# Mutating a minibinder against nitrogen regulatory protein P-II

The target is nitrogen regulatory protein P-II from Methanomicrobiales.

Target sequence: MKMIWAIIRPEYSQRVIDALEKTGISAMTRMNVTGHGAETELMAGLVNYSEIPKEMLMIVLPDIDVARAVRIISTVAKTWQKENPGHGAVGDGKIFVTYVDDAHTIRTAENKKRSPGLPATTGPPV

Starting binder sequence: SFNEILSNLSDKQLEKLGESMLKTFRDILEEIKNSEGPEKKELIQIFNMMLNMAMKILEFFSEEAKQKHRDKFYKLREEVLKQQ

Modelled complex:
């Protein structure tokens, strides 16, 4: 079982949720965070002058569904740009995948849930 | 539901989740260190959002495991603060 941390633009959130639910993925929670944690920059009174607003969607799902979920999120949460079709836009966000269950016994086991194809910056950055 | 899945995890499963989250956060910290300008600011924002959620996930842990993981996450937050 895996956990997906999808950091996306708020305007894409419902579109992403709807697309995932159509494929039977429903163990989700939405974290609508407009501020940051306790940061020094909060002392200035307005937090996101230069930052693009973000929403975090948390998903727990079986390993077999991870690649499909990541594909759906990456496809749906992209801003199309004429200059760079299919590459998204700055501030589209990132997707992270963590293990929920990695209980391998003392035997030769591959590290099969730290997929090399899903680095910490798998979303369309930039 | 998301909360039902987490509440049904064993202590061993929660420990594995905690270590996996810490590894992911260490990888993000390394990416922050190797970035500059707007990308660095975005990564720091993402780190802070994910940290807030990690603290909520730790509420499913036993008190000992929660405190152990919180201490490790706060050390990583201190490293991120040095990047600002």

All structures here are computer models, and every effect on binding is predicted from them rather than measured.

## 1. E31M

The E31M mutant is predicted to grip the target more tightly than the starting design. In binder helix 2, Glu31 only grazes target Lys94, whereas methionine lies against both Lys94 and Phe96. An aromatic ring and the hydrocarbon stem of a lysine probably suit a nonpolar neighbor. Binder Thr24 also trades packing for a hydrogen bond with target Thr98. This mutant becomes the working design.

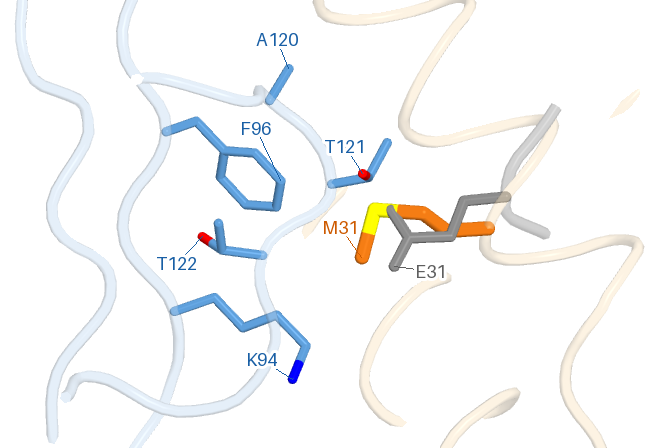
E31M near target Lys94 and Phe96, with the old side chain gray, the new one orange and target residues blue. Dashes in these pictures mark polar contacts in a single prediction; a bond that most other predictions lack is treated as absent in the text.

## 2. K56Q

Carrying K56Q, the modelled complex appears as stable as the working design. Lys56, in binder helix 3, rests on target Met31, while glutamine merely brushes target Val33, which binder Asn52 now also touches. These small changes may offset each other. Lysine stays.

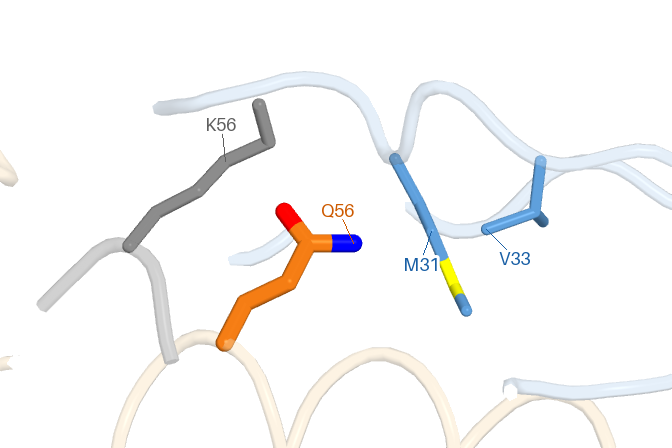
K56Q with target Met31 and Val33.

## 3. K16E and M50F

For the K16E/M50F mutant, predicted binding strength shrinks sharply. In binder helix 2, Glu16 loses the contact lysine made with target Asp101, whose charge could repel it. In helix 3, Phe50 touches target Trp5 and Met56 but gives up Ile7 and Phe96, perhaps because a rigid ring cannot follow the surface as methionine does. Either mutation could be responsible, and both are dropped.

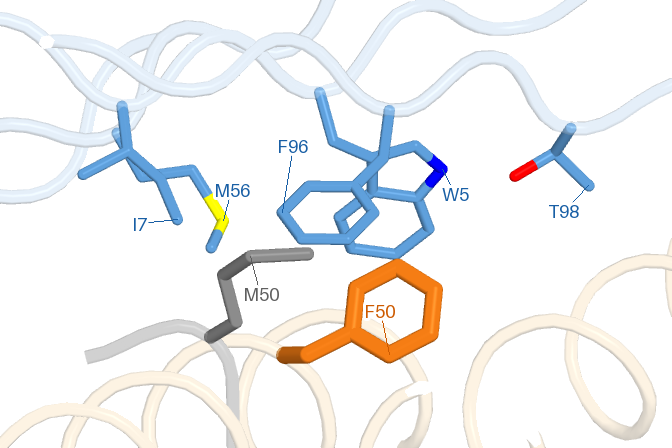
M50F with target Trp5, Ile7, Met56, Phe96 and Thr98.

## 4. P38G

With P38G, computed affinity shows no real departure from the working design. Neither proline nor glycine at this position in binder helix 3 keeps a steady hold on the target, which may explain the tolerance even though the binder shifts. Proline remains.

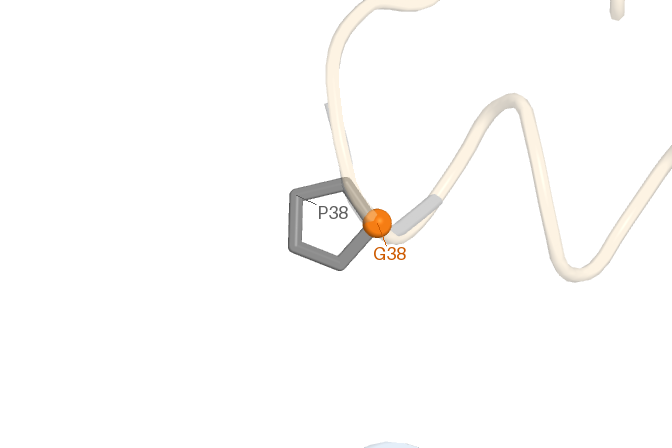
P38G, with the old binder laid onto the new pose and no target residue close enough to draw.

## 5. L17Y

The predicted grip of the L17Y mutant loosens. Leu17, in binder helix 2, sits against target Met3, and tyrosine extends that contact to Tyr99 and Val100. However, the binder moves, losing the hydrogen bond from its Thr24 to target Thr98 and the contact of its Met31 with target Phe96. The larger ring seems to gain local contact at the expense of the overall fit, so leucine is kept.

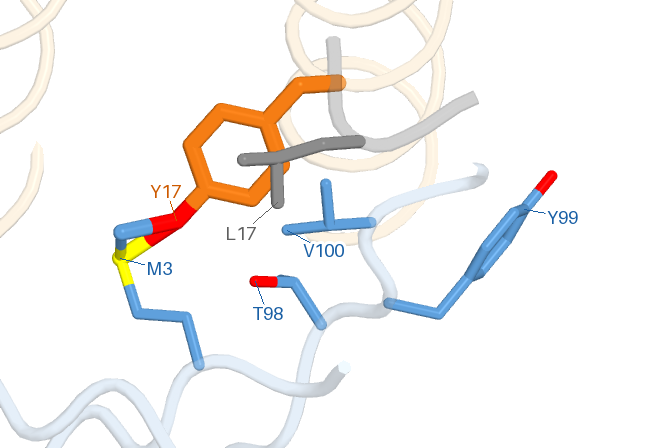
L17Y with target Met3, Thr98, Tyr99 and Val100.

## 6. Q13K and K16R

Carrying Q13K and K16R, the complex is predicted to be about as stable as the working design. Both original residues in binder helix 2 touch target Asp101, and both replacements form salt bridges with it. Such pairs may gain little where water competes for the charges, and binder Ile57 meanwhile loses target Trp5. Neither mutation is adopted.

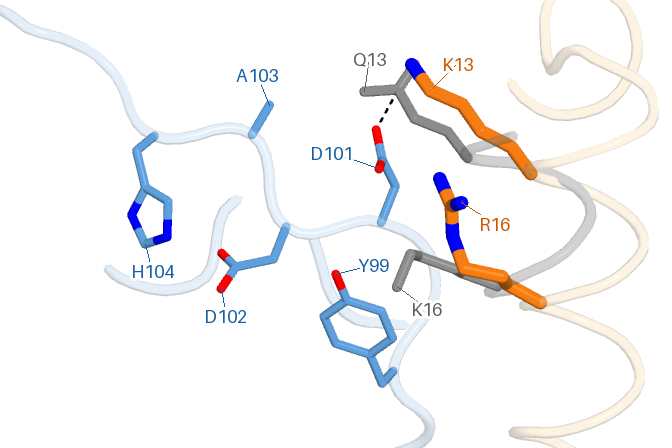
Q13K and K16R near target Tyr99, Asp101 and Asp102.

## 7. E42Y

For the E42Y mutant, modelled binding strength falls. Glu42, in binder helix 3, forms a salt bridge with target Lys54 and a hydrogen bond to the backbone of target Gly91. Tyrosine lies against target Lys54 and Lys94 but makes neither polar link, and hydrogen bonds from binder Thr24 and Gln45 also vanish. The site appears to prefer a carboxylate, and glutamate stays.

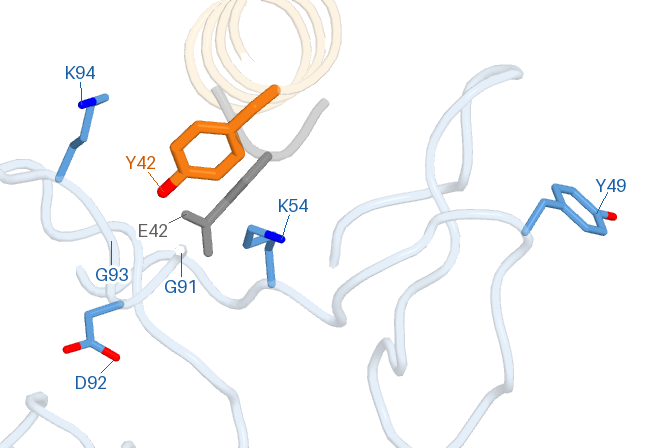
E42Y near target Lys54, Gly91 and Lys94.

## 8. M21F and F25Y

With M21F and F25Y, predicted affinity declines steeply from the working design. Both positions in binder helix 2 touch target Trp5 before and after, and Phe21 adds target Met3 and Thr98. Yet binder Ile57 loses both Met3 and Trp5. The added bulk may crowd this hydrophobic cluster, though the two effects cannot be separated. The pair is discarded.

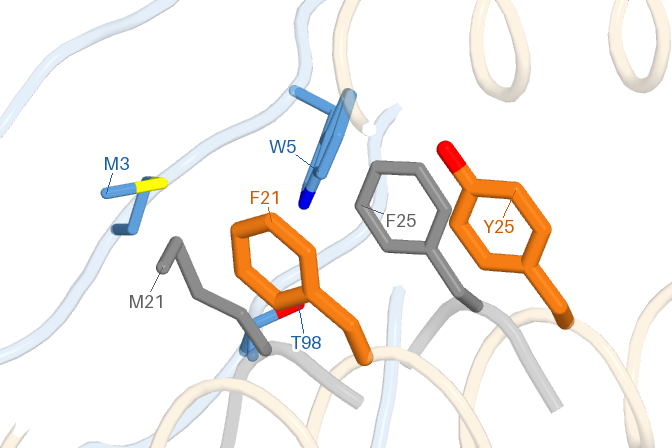
M21F and F25Y with target Met3, Trp5 and Thr98.

## 9. I28G and M49Q

The I28G/M49Q mutant's grip is expected to loosen greatly. Glycine in binder helix 2 removes the contact of Ile28 with target Phe96. In helix 3, Met49 spans target Ile7, Val33, Lys54 and Glu55, while polar glutamine retains only Val33. The binder also shifts. Lost nonpolar packing is a likely cause, with each mutation's share unknown, and neither is kept.

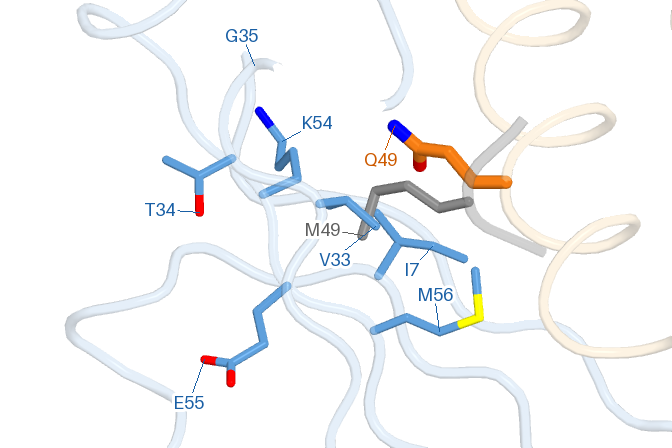
M49Q near target Ile7, Val33, Lys54 and Glu55.

## 10. K41R

Carrying K41R, the modelled complex matches the working design in stability. Lys41, in binder helix 3, has no lasting target contact, and arginine only skims target Glu51. The swap preserves the charge and seems too peripheral to matter, so lysine remains.

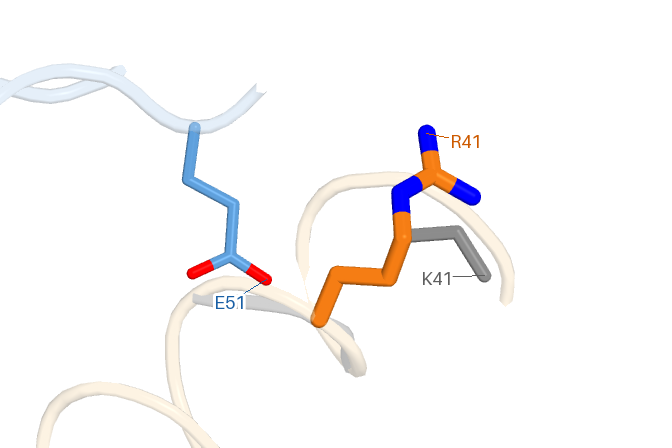
K41R with target Glu51, the old binder laid onto the new pose.

## 11. F25L

For the F25L mutant, predicted binding weakens. Phe25, in binder helix 2, leans on target Trp5, but leucine makes no steady contact. Binder Thr24 loses its hydrogen bond to target Thr98, and binder Met31 leaves target Phe96. Being hydrophobic is apparently not enough without the ring's reach or shape. Phenylalanine stays.

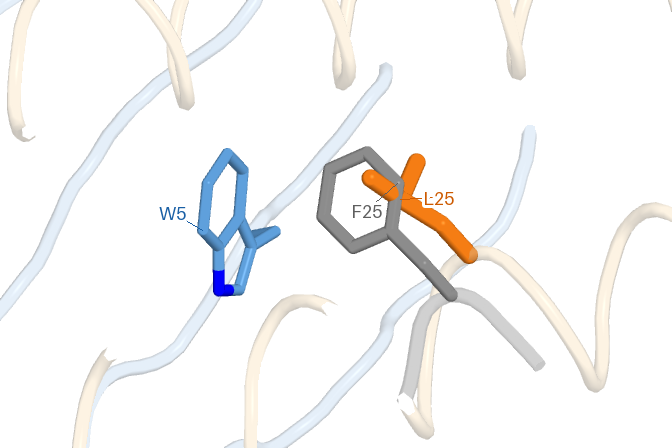
F25L with target Trp5.

## 12. S1V

With S1V, computed affinity drops below that of the working design. At the binder's N-terminus, serine lightly touches target Ala27, and valine just as lightly touches target Thr29. These contacts do not explain the decline. Serine is retained.

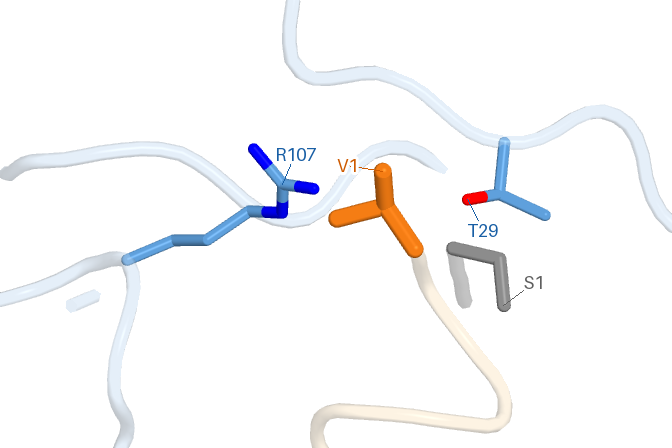
S1V with target Thr29 and Arg107, the old binder laid onto the new pose.

## 13. N48D

The predicted grip of the N48D mutant neither tightens nor loosens. Asn48, in binder helix 3, makes no steady contact, while aspartate meets target Met43. Binder Lys41 and Ile44 also pick up target Ser50 and Tyr49, respectively. The extra contacts bring no evident benefit, and the working design is unchanged.

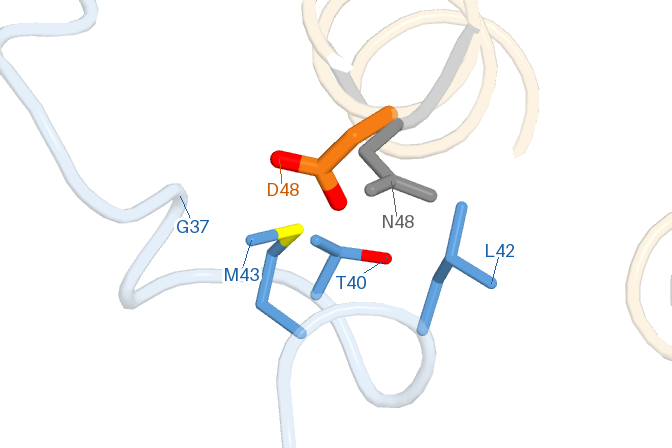
N48D near target Leu42 and Met43, the old binder laid onto the new pose.

## 14. S20H and M53G

Carrying S20H and M53G, the complex is predicted to be more stable than the working design. In binder helix 2, His20 still rests on target Tyr99 but lacks serine's hydrogen bond to its backbone. In helix 3, Met53 presses on target Trp5, Met31, Met56 and Met58, whereas glycine makes only faint contacts.

The binder shifts, and its Phe2 gains target Ile59. Removing bulk might let the helices settle better, but the local contacts do not explain the gain, and neither mutation can be credited alone. Both join E31M in the working design.

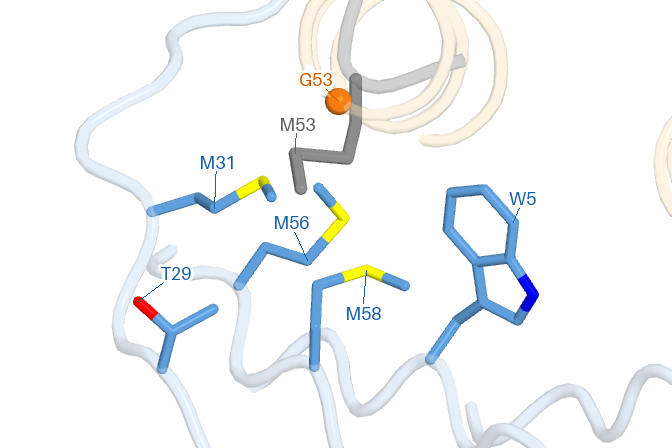
M53G with target Trp5, Thr29, Met31, Met56 and Met58.

## 15. F2Y and R77F

For the F2Y/R77F mutant, predicted binding strength shrinks greatly. Phe2, in binder helix 1, nestles among target Met3, Ala27, Met28, Thr29, Met58, Ile59 and Val60. Tyrosine keeps only Met28 and Thr29, and binder Ile5 loses target Met1 and Val60 as the pose changes. In helix 4, Arg77 grazes target Glu39, while phenylalanine lies against Glu39, Leu42 and Met43. A hydroxyl may be unwelcome in the largely nonpolar pocket around position 2, although R77F could also contribute. Both are dropped.

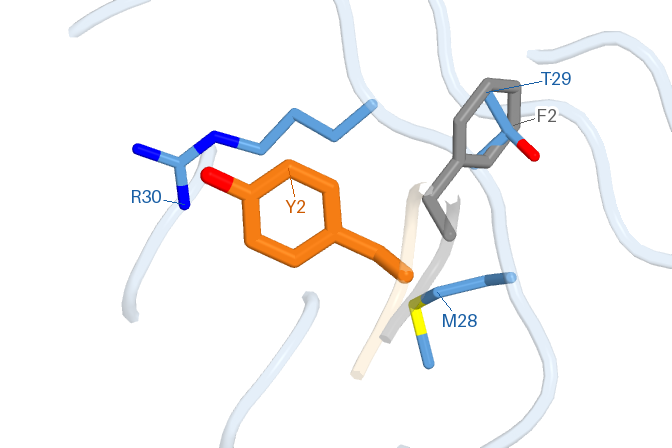
F2Y with target Met28, Thr29 and Arg30, the old binder laid onto the new pose.

## 16. L81R

With L81R, predicted affinity stays level with the working design. Neither side chain at this position in binder helix 4 engages the target steadily, so the new charge probably has little to act on. Leucine stays.

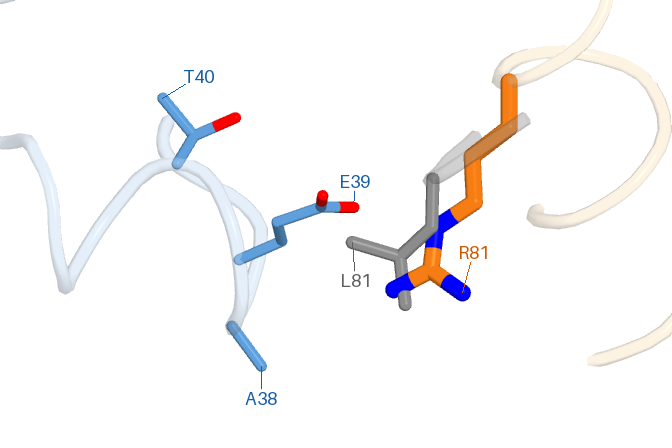
L81R with target Ala38, Glu39 and Thr40.

## 17. K16R

The modelled grip of the K16R mutant is essentially unchanged. In the current working design, Lys16 of binder helix 2 has no steady partner, and arginine forms a salt bridge with target Asp101. As in mutant 6, pairing with this aspartate seems to add little. Lysine is kept.

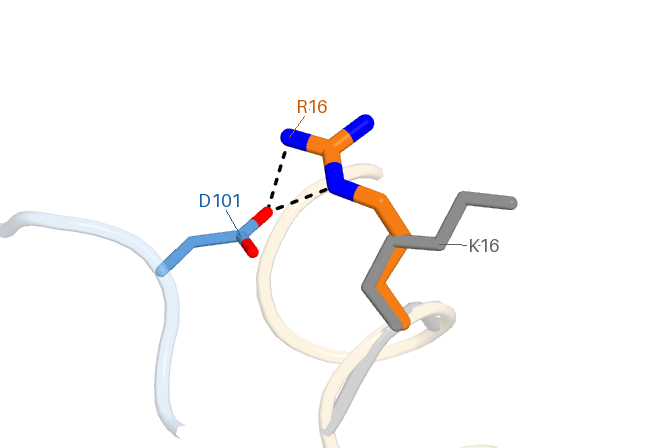
K16R with target Asp101, the old binder laid onto the new pose.

## 18. F2M and I57Y

Carrying F2M and I57Y, the modelled complex appears far less stable than the working design. In binder helix 1, Met2 leaves most of the phenylalanine's pocket and touches only target Thr29 and Arg30. In helix 3, Tyr57 exchanges isoleucine's partners, target Met3 and Trp5, for target Met31. The binder moves, and its Ile5 again loses target Met1 and Val60. Two hydrophobic footholds are disturbed together, so either mutation may be to blame. Neither is retained.

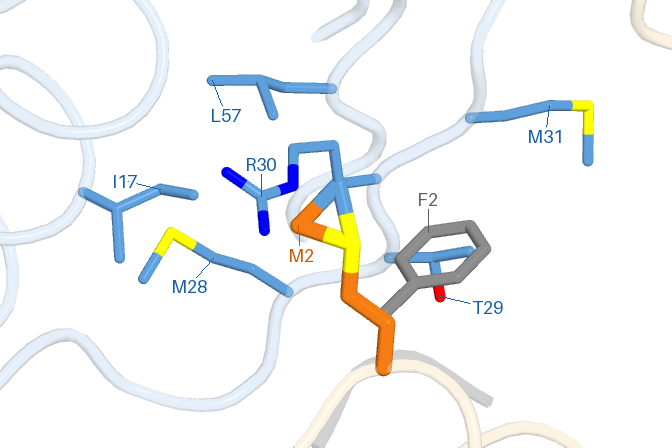
F2M near target Met28, Thr29 and Arg30, the old binder laid onto the new pose.

## 19. L17S

For the L17S mutant, predicted binding strength falls steeply. Serine in binder helix 2 gives up leucine's contact with target Met3 and hydrogen-bonds to the backbone of target Asp101. The pose shifts, and binder Phe2, Thr24 and Met31 each lose an interaction. Together with L17Y, this suggests that the position needs a medium-sized nonpolar side chain. Leucine remains.

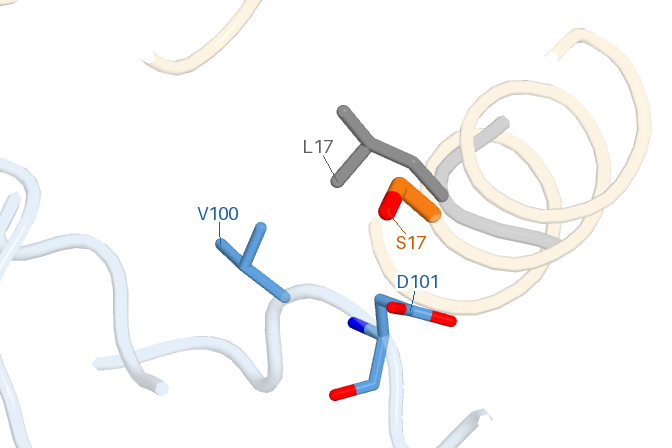
L17S with target Val100 and Asp101, the old binder laid onto the new pose.

## What the target wants from a binder

The best design overall is mutant 14, which carries E31M, S20H and M53G. It is predicted to bind far better than the starting design, and its interface is modelled with confidence.

Final binder sequence: SFNEILSNLSDKQLEKLGEHMLKTFRDILEMIKNSEGPEKKELIQIFNMMLNGAMKILEFFSEEAKQKHRDKFYKLREEVLKQQ

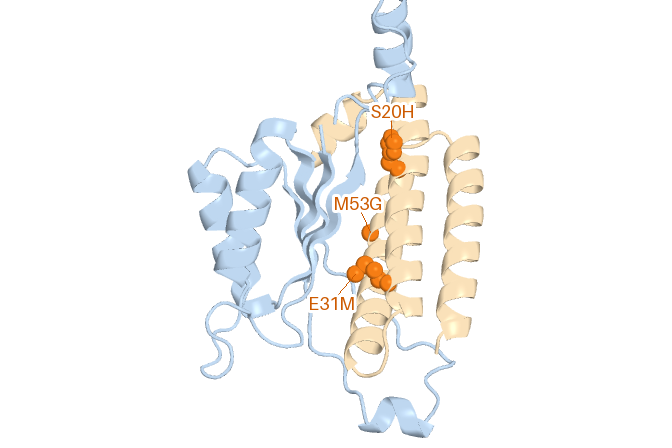
The final complex, with the target pale blue, the binder pale orange and side chains that differ from the start as orange spheres.

The predictions favor closely fitted nonpolar side chains over the target's strands. Binder Phe2 and Ile5 cover the region around target Val60, and binder Leu17 and Ile57 meet target Met3. Binder Met21, Phe25 and Met50 gather on target Trp5, while binder Ile28, Met31, Ile46 and Met49 cover target Phe96 or Ile7. Single mutations support leucine at 17, an aromatic ring at 25 and methionine over glutamate at 31. The evidence for Phe2, Met21, Ile28, Met49, Met50 and Ile57 comes from paired mutations and is less certain. His20 and Gly53 are favored as a pair.

Among polar contacts, the predictions favor an acidic binder residue 42 facing target Lys54. They also tend to favor keeping the hydrogen bond from binder Thr24 to target Thr98, which disappears in several mutants predicted to bind more weakly. Salt bridges to target Asp101 and the changes tried at binder positions 38, 41, 48, 56 and 81 offer no computed gain. The models argue against trading nonpolar packing for polar groups, and against larger rings that add local contacts while unseating the rest of the binder.